Side chains at an antibody interface with a GED domain-containing protein

The surface this antibody Fv covers is mostly helical, with a patch of leucines among charged side chains. Loops near the amino terminus and further along the chain complete the site. The target is a GED domain-containing protein from the TACK group, possibly a single domain of it.

Target sequence: MAEEAPQATRRGQLEEARRALELALRELEEYRKDRETLRLRDACEKGWLAALLATDVLLAKHGFKKPESYAERRTLLRELEKKVPETAELGLRDRFGARGYYLHILGYHEGSLKDEEVAEELEKVKKYVEDVEKLLET

Starting Fv: VH: QVQLVQSGAEVKKPGASVKVSCKASGYTFRHYITHWVRQAPGQGLEWMGYIWALIGIIKYNEKFKGKATMTSDTSASTAYMELSSLRSDDTAVYYCARSDYNSESLEYWGQGTTVTVSS VL: DIVMTQSPSTLSASVGDRVTITCKASQSVDDDLAWYQQKPGKAPKLLISDATTLQSGVPSRFSGSGSGTEFTLTISSLQPDDFATYFCQQYEDFPLTFGQGTKLEIK

The predicted pose of the binder on its target:
């Protein structure tokens, strides 16, 4: 059953990214109870979405158009490094890219990650979202 | 082919409720946002809200909180909107429409469901 | 709420004319603006997203321009199929809002 989210502007909303991550962690916890393989795929899907949403919020803050693909997000993050060198220092472009490969390709589409690997990837998403949040405050 | 098919026209008396359905096909329902838009006779379009089943988010236009309740059944690829305590000024065509999660331009629309509230 | 105001409310034109419909936002919506065409008894049809991006299958005589608070939809050579009502819509901020519509009529 879907829950009502707080009213907020679409472009400034990091809350959707945090919600996606929260649900990903819940799916992982449920997997550890029932061992249903689809829960791991769902966790990966939601973890990847959290990274996508956080990235889009950061890009929007800096005036970039909405990205429509993984590749476009990577390109815009590279352009962002020219405006905000701290994003290169934090490695956001490479971290985003790696989450796409592990969570989206291997985890969601191939179903080839084990629960411990999913947990590691979700922790990396958590830190990514936290770093984006700090950048949005400056 | 992406397609949104809505339930048929409804005639209701004031005080009743109605539940409109919107069945999606040709895409993975939970990956896209389903919006509801109303159009009163001879009037423009009003956004009522949306549901995004993948992460369980519902956003309402404040104007319709308490009037509209949005739900979905992901296994049936179907979105629902229930209107409560119907009044004559709830008479309208109600559309569902799909957008991507990163843009709320409404690329695909259902055919509309006419709800008539008459005393 | 961001108010979207279209002008004119009604536009009379002949086949072959160049027509322009304007949409003004009460605050900046960047390029988060779409244009729709609606014929009587039918659902709206998306023509343009992100102010300028023509949707697949939409004839090239339609074009959109503008950013921020002022936007235009242009039909370069009006065809009989183009007589309809046109709406703009912003999706920069919630609630999503539409313009009141512009009815394009045959002269």
């Amino acid at each position: 059953m879907a829950e009502e989210a707080p009213q907020a502007t679409r472009r400034g909303q990091l809350e959707e990214a945090r919600r996606a991550l929260e649900l990903a962690l819940r799916e992982l916890e449920e997997y550890r109870k029932d061992r249903e393989t689809l829960r791991l795929r769902d966790a990966c899907e939601k973890g990847w979405l959290a990274a996508l949403l956080a990235t889009d919020v950061l890009l929007a803050k800096h005036g970039f158009k909405k990205p429509e693909s993984y590749a476009e997000r990577r390109t815009l993050l590279r352009e962002l490094e020219k405006k905000v060198p701290e994003t290169a220092e934090l490695g956001l472009r490479d971290r985003f890219g790696a989450r796409g490969y592990y969570l989206h390709i291997l985890g969601y589409h191939e179903g080839s990650l084990k629960d411990e690997e999913v947990a590691e990837e979700l922790e990396k998403v958590k830190k990514y979202v936290e770093d984006v949040e700090k950048l949005l405050e400056t | 082919q992406v397609q949104l098919v809505q339930s048929g026209a409804e005639v209701k008396k004031p005080g009743a409720s109605v539940k409109v359905s919107c069945k999606a096909s040709g895409y993975t329902f939970r990956h896209y946002i389903t919006h509801w838009v109303r159009q009163a006779p001879g009037q423009g379009l009003e956004w009522m809200g949306y549901i995004w089943a993948l992460i369980g988010i519902i956003k309402y236009n404040e104007k319709f909180k308490g009037k509209a309740t949005m739900t979905s059944d992901t296994s049936a690829s179907t979105a629902y909107m229930e209107l409560s305590s119907l009044r004559s000024d709830d008479t309208a065509v109600y559309y569902c429409a799909r957008s991507d999660y990163n843009s709320e331009s409404l690329e695909y629309w259902g055919q509309g469901t006419t709800v008539t509230v008459s005393s | 709420d961001i108010v979207m105001t279209q002008s004119p409310s009604t536009l009379s034109a002949s086949v072959g004319d160049r027509v322009t419909i304007t949409c003004k936002a009460s605050q900046s919506v960047d390029d988060d603006l779409a244009w729709y065409q609606q014929k009587p008894g039918k659902a709206p049809k998306l023509l343009i997203s992100d102010a300028t991006t023509l949707q697949s299958g939409v004839p090239s005589r339609f074009s959109g321009s503008g950013s921020g608070t002022e936007f235009t939809l242009t039909i370069s050579s009006l065809q009989p199929d183009d007589f309809a009502t046109y709406f703009c819509q912003q999706y920069e901020d919630f609630p999503l809002t539409f313009g009141q519509g512009t009815k394009l009529e045959i002269k």

Every structure and binding outcome here is computed, and none is measured. Residues are numbered sequentially along each chain, not by an antibody scheme. Binder residues carry the label VH or VL, and unlabelled residues belong to the target. Each mutant is made from, and compared with, the best design so far, called the working design.

With VH Ile33 changed to Gln, in CDR-H1, predicted affinity decreases. The isoleucine has no steady target contact, and the mutant cannot be placed reliably, so the contacts do not explain the result. The isoleucine, which stays, may help support its own loop.

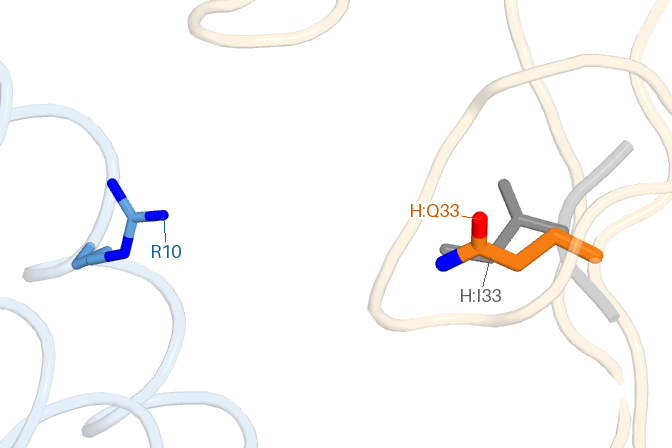
VH Ile33 to Gln is shown with target Arg10, with the old side chain gray, the new one orange and the target blue. These views use one predicted model apiece and draw its polar contacts as dashes; the discussion ignores those that don't recur across predictions.

The mutant with VH Ile57 to Leu, in CDR-H2, is predicted to have impaired binding. Isoleucine rests against Ala5, Glu16 and Arg19, while the leucine version yields no trustworthy bound structure. These side chains are equal in size but branch differently, so shape may matter here. The working design is unchanged.

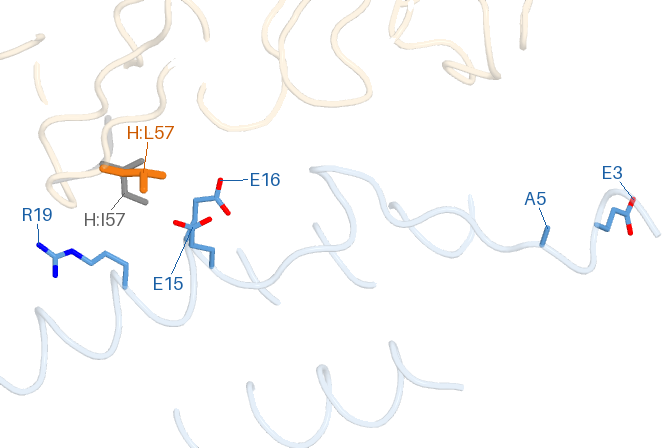
VH Ile57 to Leu is shown with target Glu3, Ala5, Glu15, Glu16 and Arg19.

After VH Gly56 to Pro in CDR-H2 and VH Ser103 to Phe in CDR-H3, the interface is expected to be far less stable. The glycine shares a backbone hydrogen bond with Glu3, and the serine lies against Lys66. The mutant's binding geometry is uncertain. Proline restricts the backbone and lacks an amide hydrogen, and phenylalanine adds bulk, so either could be responsible. Neither is kept.

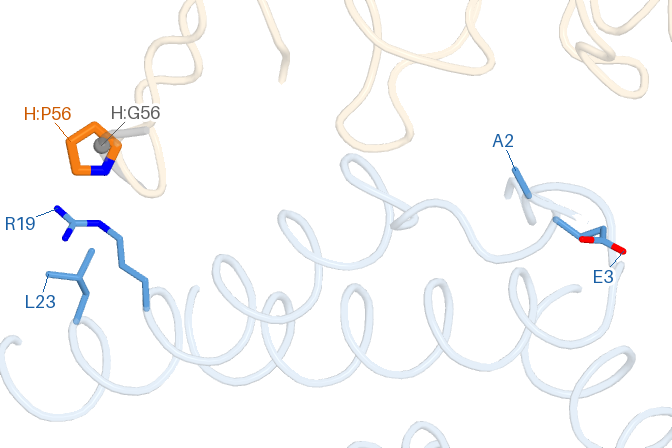
VH Gly56 to Pro is shown with target Ala2, Glu3, Arg19 and Leu23.

In predicted binding, VL Asp93 to Tyr, in CDR-L3, is a large improvement over the working design. Aspartate touches Thr9, whereas tyrosine lies against Pro6 and Ala8 in the amino-terminal loop, whose nonpolar surfaces plausibly suit an aromatic ring. The binder also shifts, so the benefit may extend beyond the ring itself. Thr9 gains backbone hydrogen bonds with VL Tyr91 and VL Glu92, and contact with VH Glu104. The bonds from VH His31 to Tyr108 and from VH Gly56 to Glu3 disappear, as does the contact of VH Ile51 with Ala2. This mutant becomes the working design.

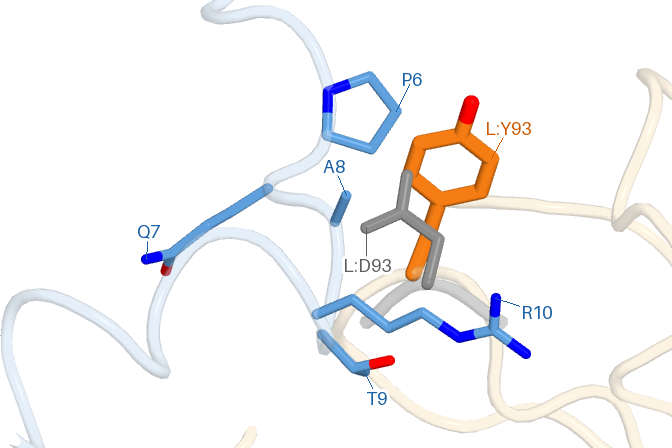
VL Asp93 to Tyr is shown with the target stretch from Pro6 to Arg10.

With VH Leu54 to Tyr and VH Ile57 to Leu together in CDR-H2, affinity is predicted to fall sharply. VH Leu54 touches both Glu45 and Leu49, but the larger tyrosine retains only Leu49. At VH position 57, leucine settles against Glu16, which isoleucine only grazes in the shifted complex. VH Ile55 gains contact with Arg19, while VH Arg30 loses a hydrogen bond to Tyr108. A poorer fit around Glu45 and Tyr108 may contribute, but the two effects cannot be separated. Both substitutions are dropped.

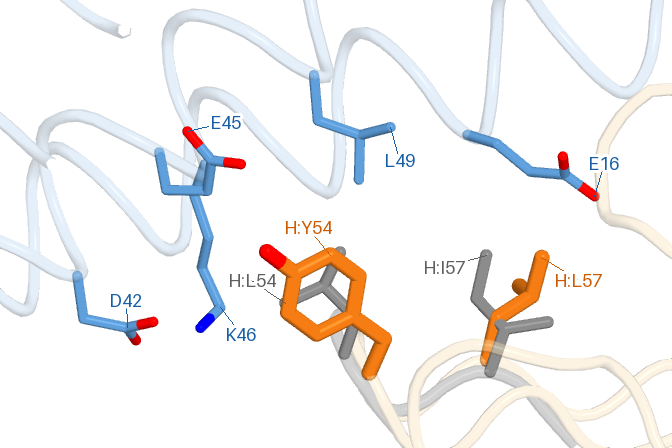
VH Leu54 to Tyr and VH Ile57 to Leu are shown with target Glu16, Asp42, Glu45, Lys46 and Leu49.

The mutant combining VH Gly56 to Glu with VH Glu104 to Tyr, in CDR-H2 and CDR-H3, has improved binding in the model. Glycine hardly reaches Arg19, but glutamate forms a salt bridge with it and leans on Leu23. At VH position 104, both side chains touch Thr9. VL Glu92 also gains a salt bridge to Arg10. Charge pairing with Arg19 is an attractive explanation, although neither substitution is tested alone. Both enter the working design.

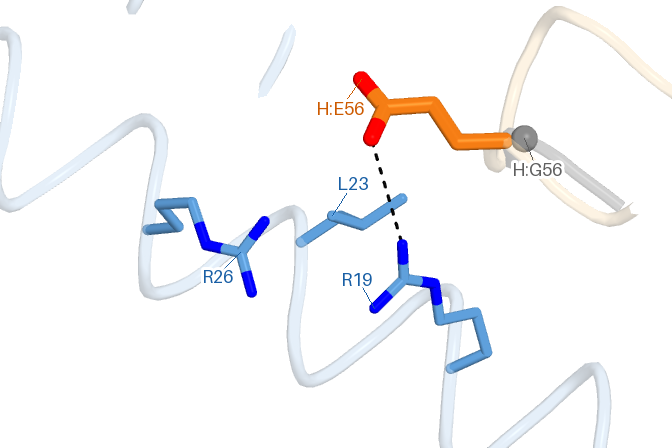
VH Gly56 to Glu is shown with target Arg19, Leu23 and Arg26.

After VH Tyr101 to Thr, in CDR-H3, the modelled interface is less stable. Tyrosine covers the helical residues Leu49 and Leu53 and hydrogen bonds to Arg73. Threonine keeps only the backbone hydrogen bond to Gln13. It is probably too short to cover the leucines, and a new contact between VH Leu54 and Lys46 does not appear to compensate. Tyrosine stays.

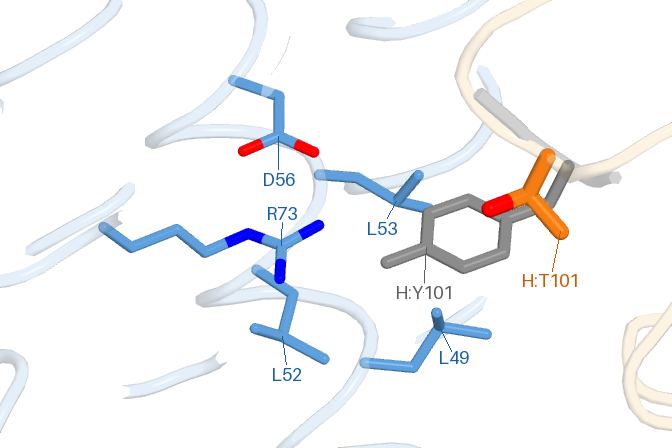
VH Tyr101 to Thr is shown with target Leu49, Leu52, Leu53, Asp56 and Arg73.

For computed binding, VH Tyr101 to Phe is neither a gain nor a loss. Phenylalanine still covers Leu49 and Leu53, though the hydrogen bonds to Arg73 and Gln13 go, along with the bridge from VL Glu92 to Arg10. Set beside threonine, this suggests that the ring on the leucines matters more than the hydroxyl. The working design retains tyrosine.

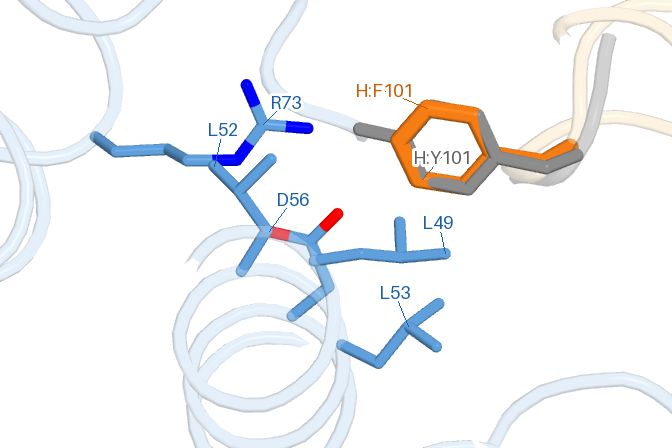
VH Tyr101 to Phe is shown with target Leu49, Leu52, Leu53, Asp56 and Arg73.

With VH Arg30 changed to Tyr, in CDR-H1, expected affinity drops steeply. Arginine makes a salt bridge with Glu45 and a hydrogen bond to Tyr108. Tyrosine merely brushes Asp42 and Tyr108, and VH Leu54 loses contact with Glu45. A neutral ring apparently cannot replace a long, positive side chain at this acidic spot, and arginine stays.

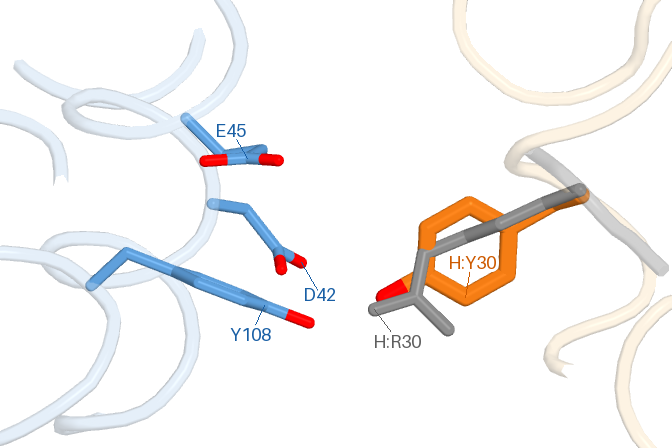
VH Arg30 to Tyr is shown with target Asp42, Glu45 and Tyr108.

The VH Ser103 to Arg mutant is essentially unchanged in predicted binding. Serine only skims Lys66, whereas arginine lies along it and forms a salt bridge with Glu68. However, VH Ile55 leaves Leu23 and VH Tyr101 leaves Leu49. Lost nonpolar contact may offset the new charge pair, which is why the whole interface needs inspecting. The substitution is not carried forward.

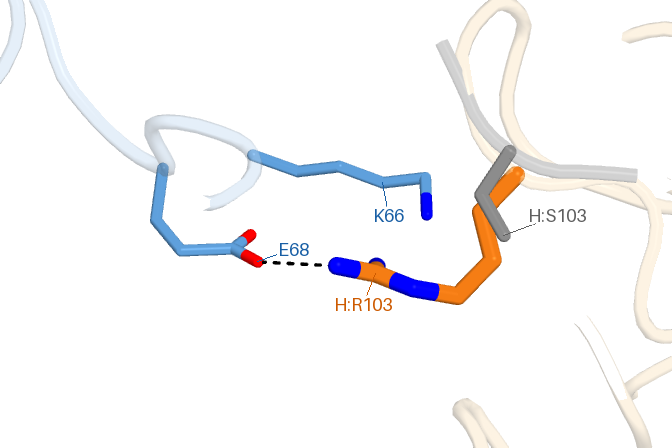
VH Ser103 to Arg is shown with target Lys66 and Glu68.

After VH Ile57 to Ser, the interface is predicted to be more stable. Isoleucine sits against Glu16 and Arg19. Serine touches Glu16 and also hydrogen bonds to it, and a small hydroxyl side chain plausibly suits that carboxylate better than a hydrocarbon does. In CDR-H3, VH Asp100 gains a salt bridge to Lys66, and VH Asn102 gains contact and a hydrogen bond with Asp56. In exchange, VH Glu56 leaves Leu23, and the bridges from VL Asp50 to Lys66 and VL Glu92 to Arg10 break. Serine joins the working design.

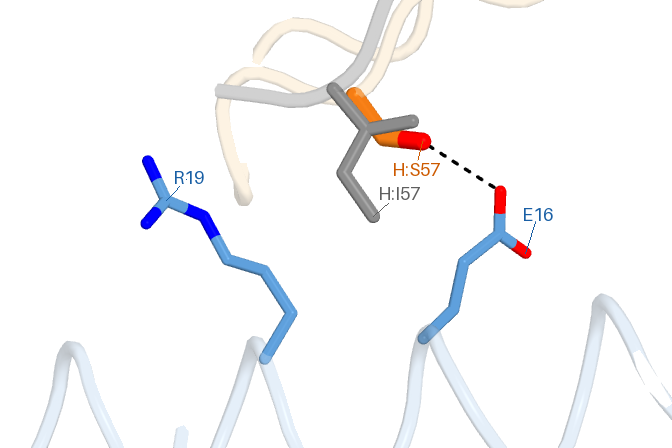
VH Ile57 to Ser is shown with target Glu16 and Arg19.

In modelled binding, VL Asp32 to Gln in CDR-L1 with VL Phe94 to Gln in CDR-L3 is a step backward. The first removes a salt bridge to Arg10 and leaves no lasting contact. The second preserves a backbone hydrogen bond with Gln7 but gives up packing against Thr9. Either loss could matter, despite new links from VL Asp30 to Arg10, VH Tyr101 to Gln13 and VH Tyr104 to Glu16. Neither substitution is kept.

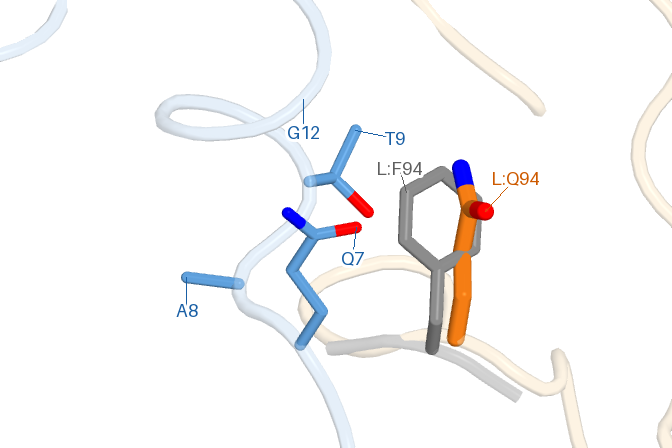
VL Phe94 to Gln is shown with target Gln7, Ala8, Thr9 and Gly12.

With VH Ser57 changed to Leu, computed affinity decreases greatly. Leucine touches Glu15 and Glu16 but cannot supply serine's hydrogen bond to Glu16. The bonds from VH Arg30 to Tyr108 and VH Asn102 to Asp56 also vanish, and VH Tyr101 leaves Leu49. Gains elsewhere, including a bond from VH Tyr104 to Glu16, seem insufficient. Every mutant with leucine here fares worse, suggesting a mismatch in both shape and polarity. Serine stays.

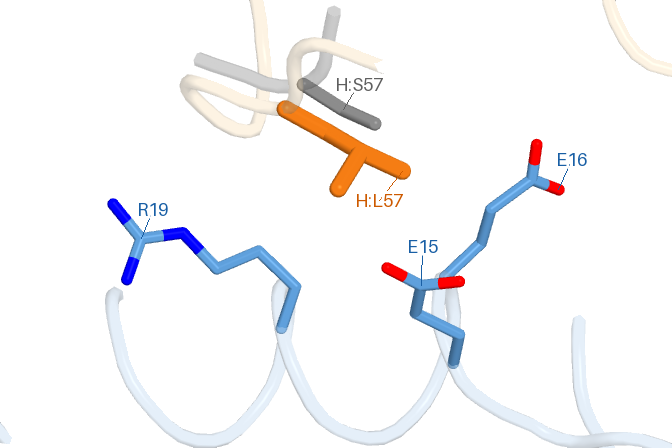
VH Ser57 to Leu is shown with target Glu15, Glu16 and Arg19.

The mutant with VH Ile55 to Val, in CDR-H2, is predicted to bind less well. Isoleucine spans Glu16, Arg19, Ala20 and Leu23 along a helix. Valine, one carbon smaller, keeps the backbone hydrogen bond to Arg19 but rests only on Arg19 and Ala20. VH Arg30, VH His31 and VH Trp52 also lose contacts, while VH Glu56 and VH Tyr101 gain some. The longer side chain probably fills this surface better, and it is retained.

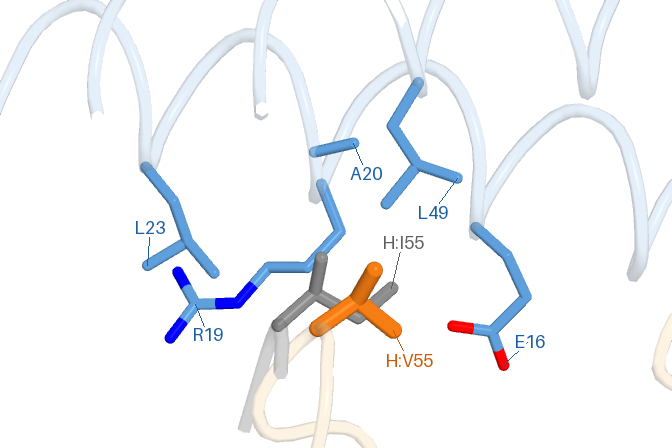
VH Ile55 to Val is shown with target Glu16, Arg19, Ala20, Leu23 and Leu49.

The best design overall carries VL Asp93 to Tyr, VH Gly56 to Glu, VH Glu104 to Tyr and VH Ile57 to Ser. Its interface is modelled with confidence, and its predicted binding is far better than that of the starting Fv.

Final Fv: VH: QVQLVQSGAEVKKPGASVKVSCKASGYTFRHYITHWVRQAPGQGLEWMGYIWALIESIKYNEKFKGKATMTSDTSASTAYMELSSLRSDDTAVYYCARSDYNSYSLEYWGQGTTVTVSS VL: DIVMTQSPSTLSASVGDRVTITCKASQSVDDDLAWYQQKPGKAPKLLISDATTLQSGVPSRFSGSGSGTEFTLTISSLQPDDFATYFCQQYEYFPLTFGQGTKLEIK

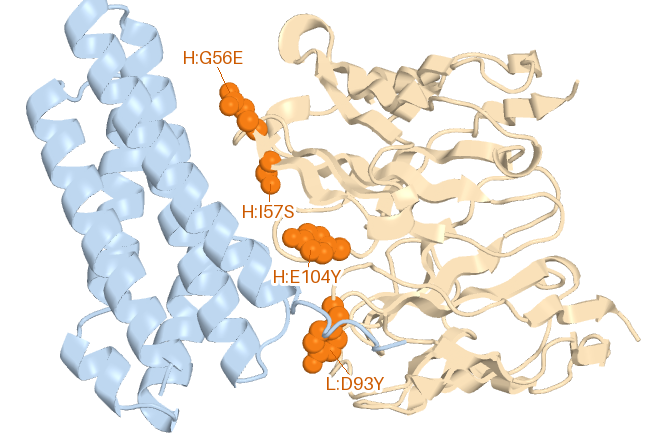
The final complex is shown with the target pale blue, the binder pale orange and the side chains that differ from the start as orange spheres.

Against this target, the predictions favor aromatic rings on nonpolar patches: tyrosine at VL 93 for Pro6 and Ala8, and tyrosine or phenylalanine at VH 101 for Leu49 and Leu53. They also favor the reach of isoleucine at VH 55, a small hydrogen-bonding serine at VH 57 facing Glu16, and a positive arginine at VH 30 facing Glu45. Support for VH Glu56 with VH Tyr104, and for keeping VL Asp32 with VL Phe94, comes only from paired substitutions.

The predictions disfavor leucine at VH 57, valine at VH 55, threonine at VH 101, tyrosine at VH 30 and glutamine at VH 33, as well as proline at VH 56 combined with phenylalanine at VH 103. Overall, they favor a binder that pairs with the target's charged residues while keeping its leucine patch covered.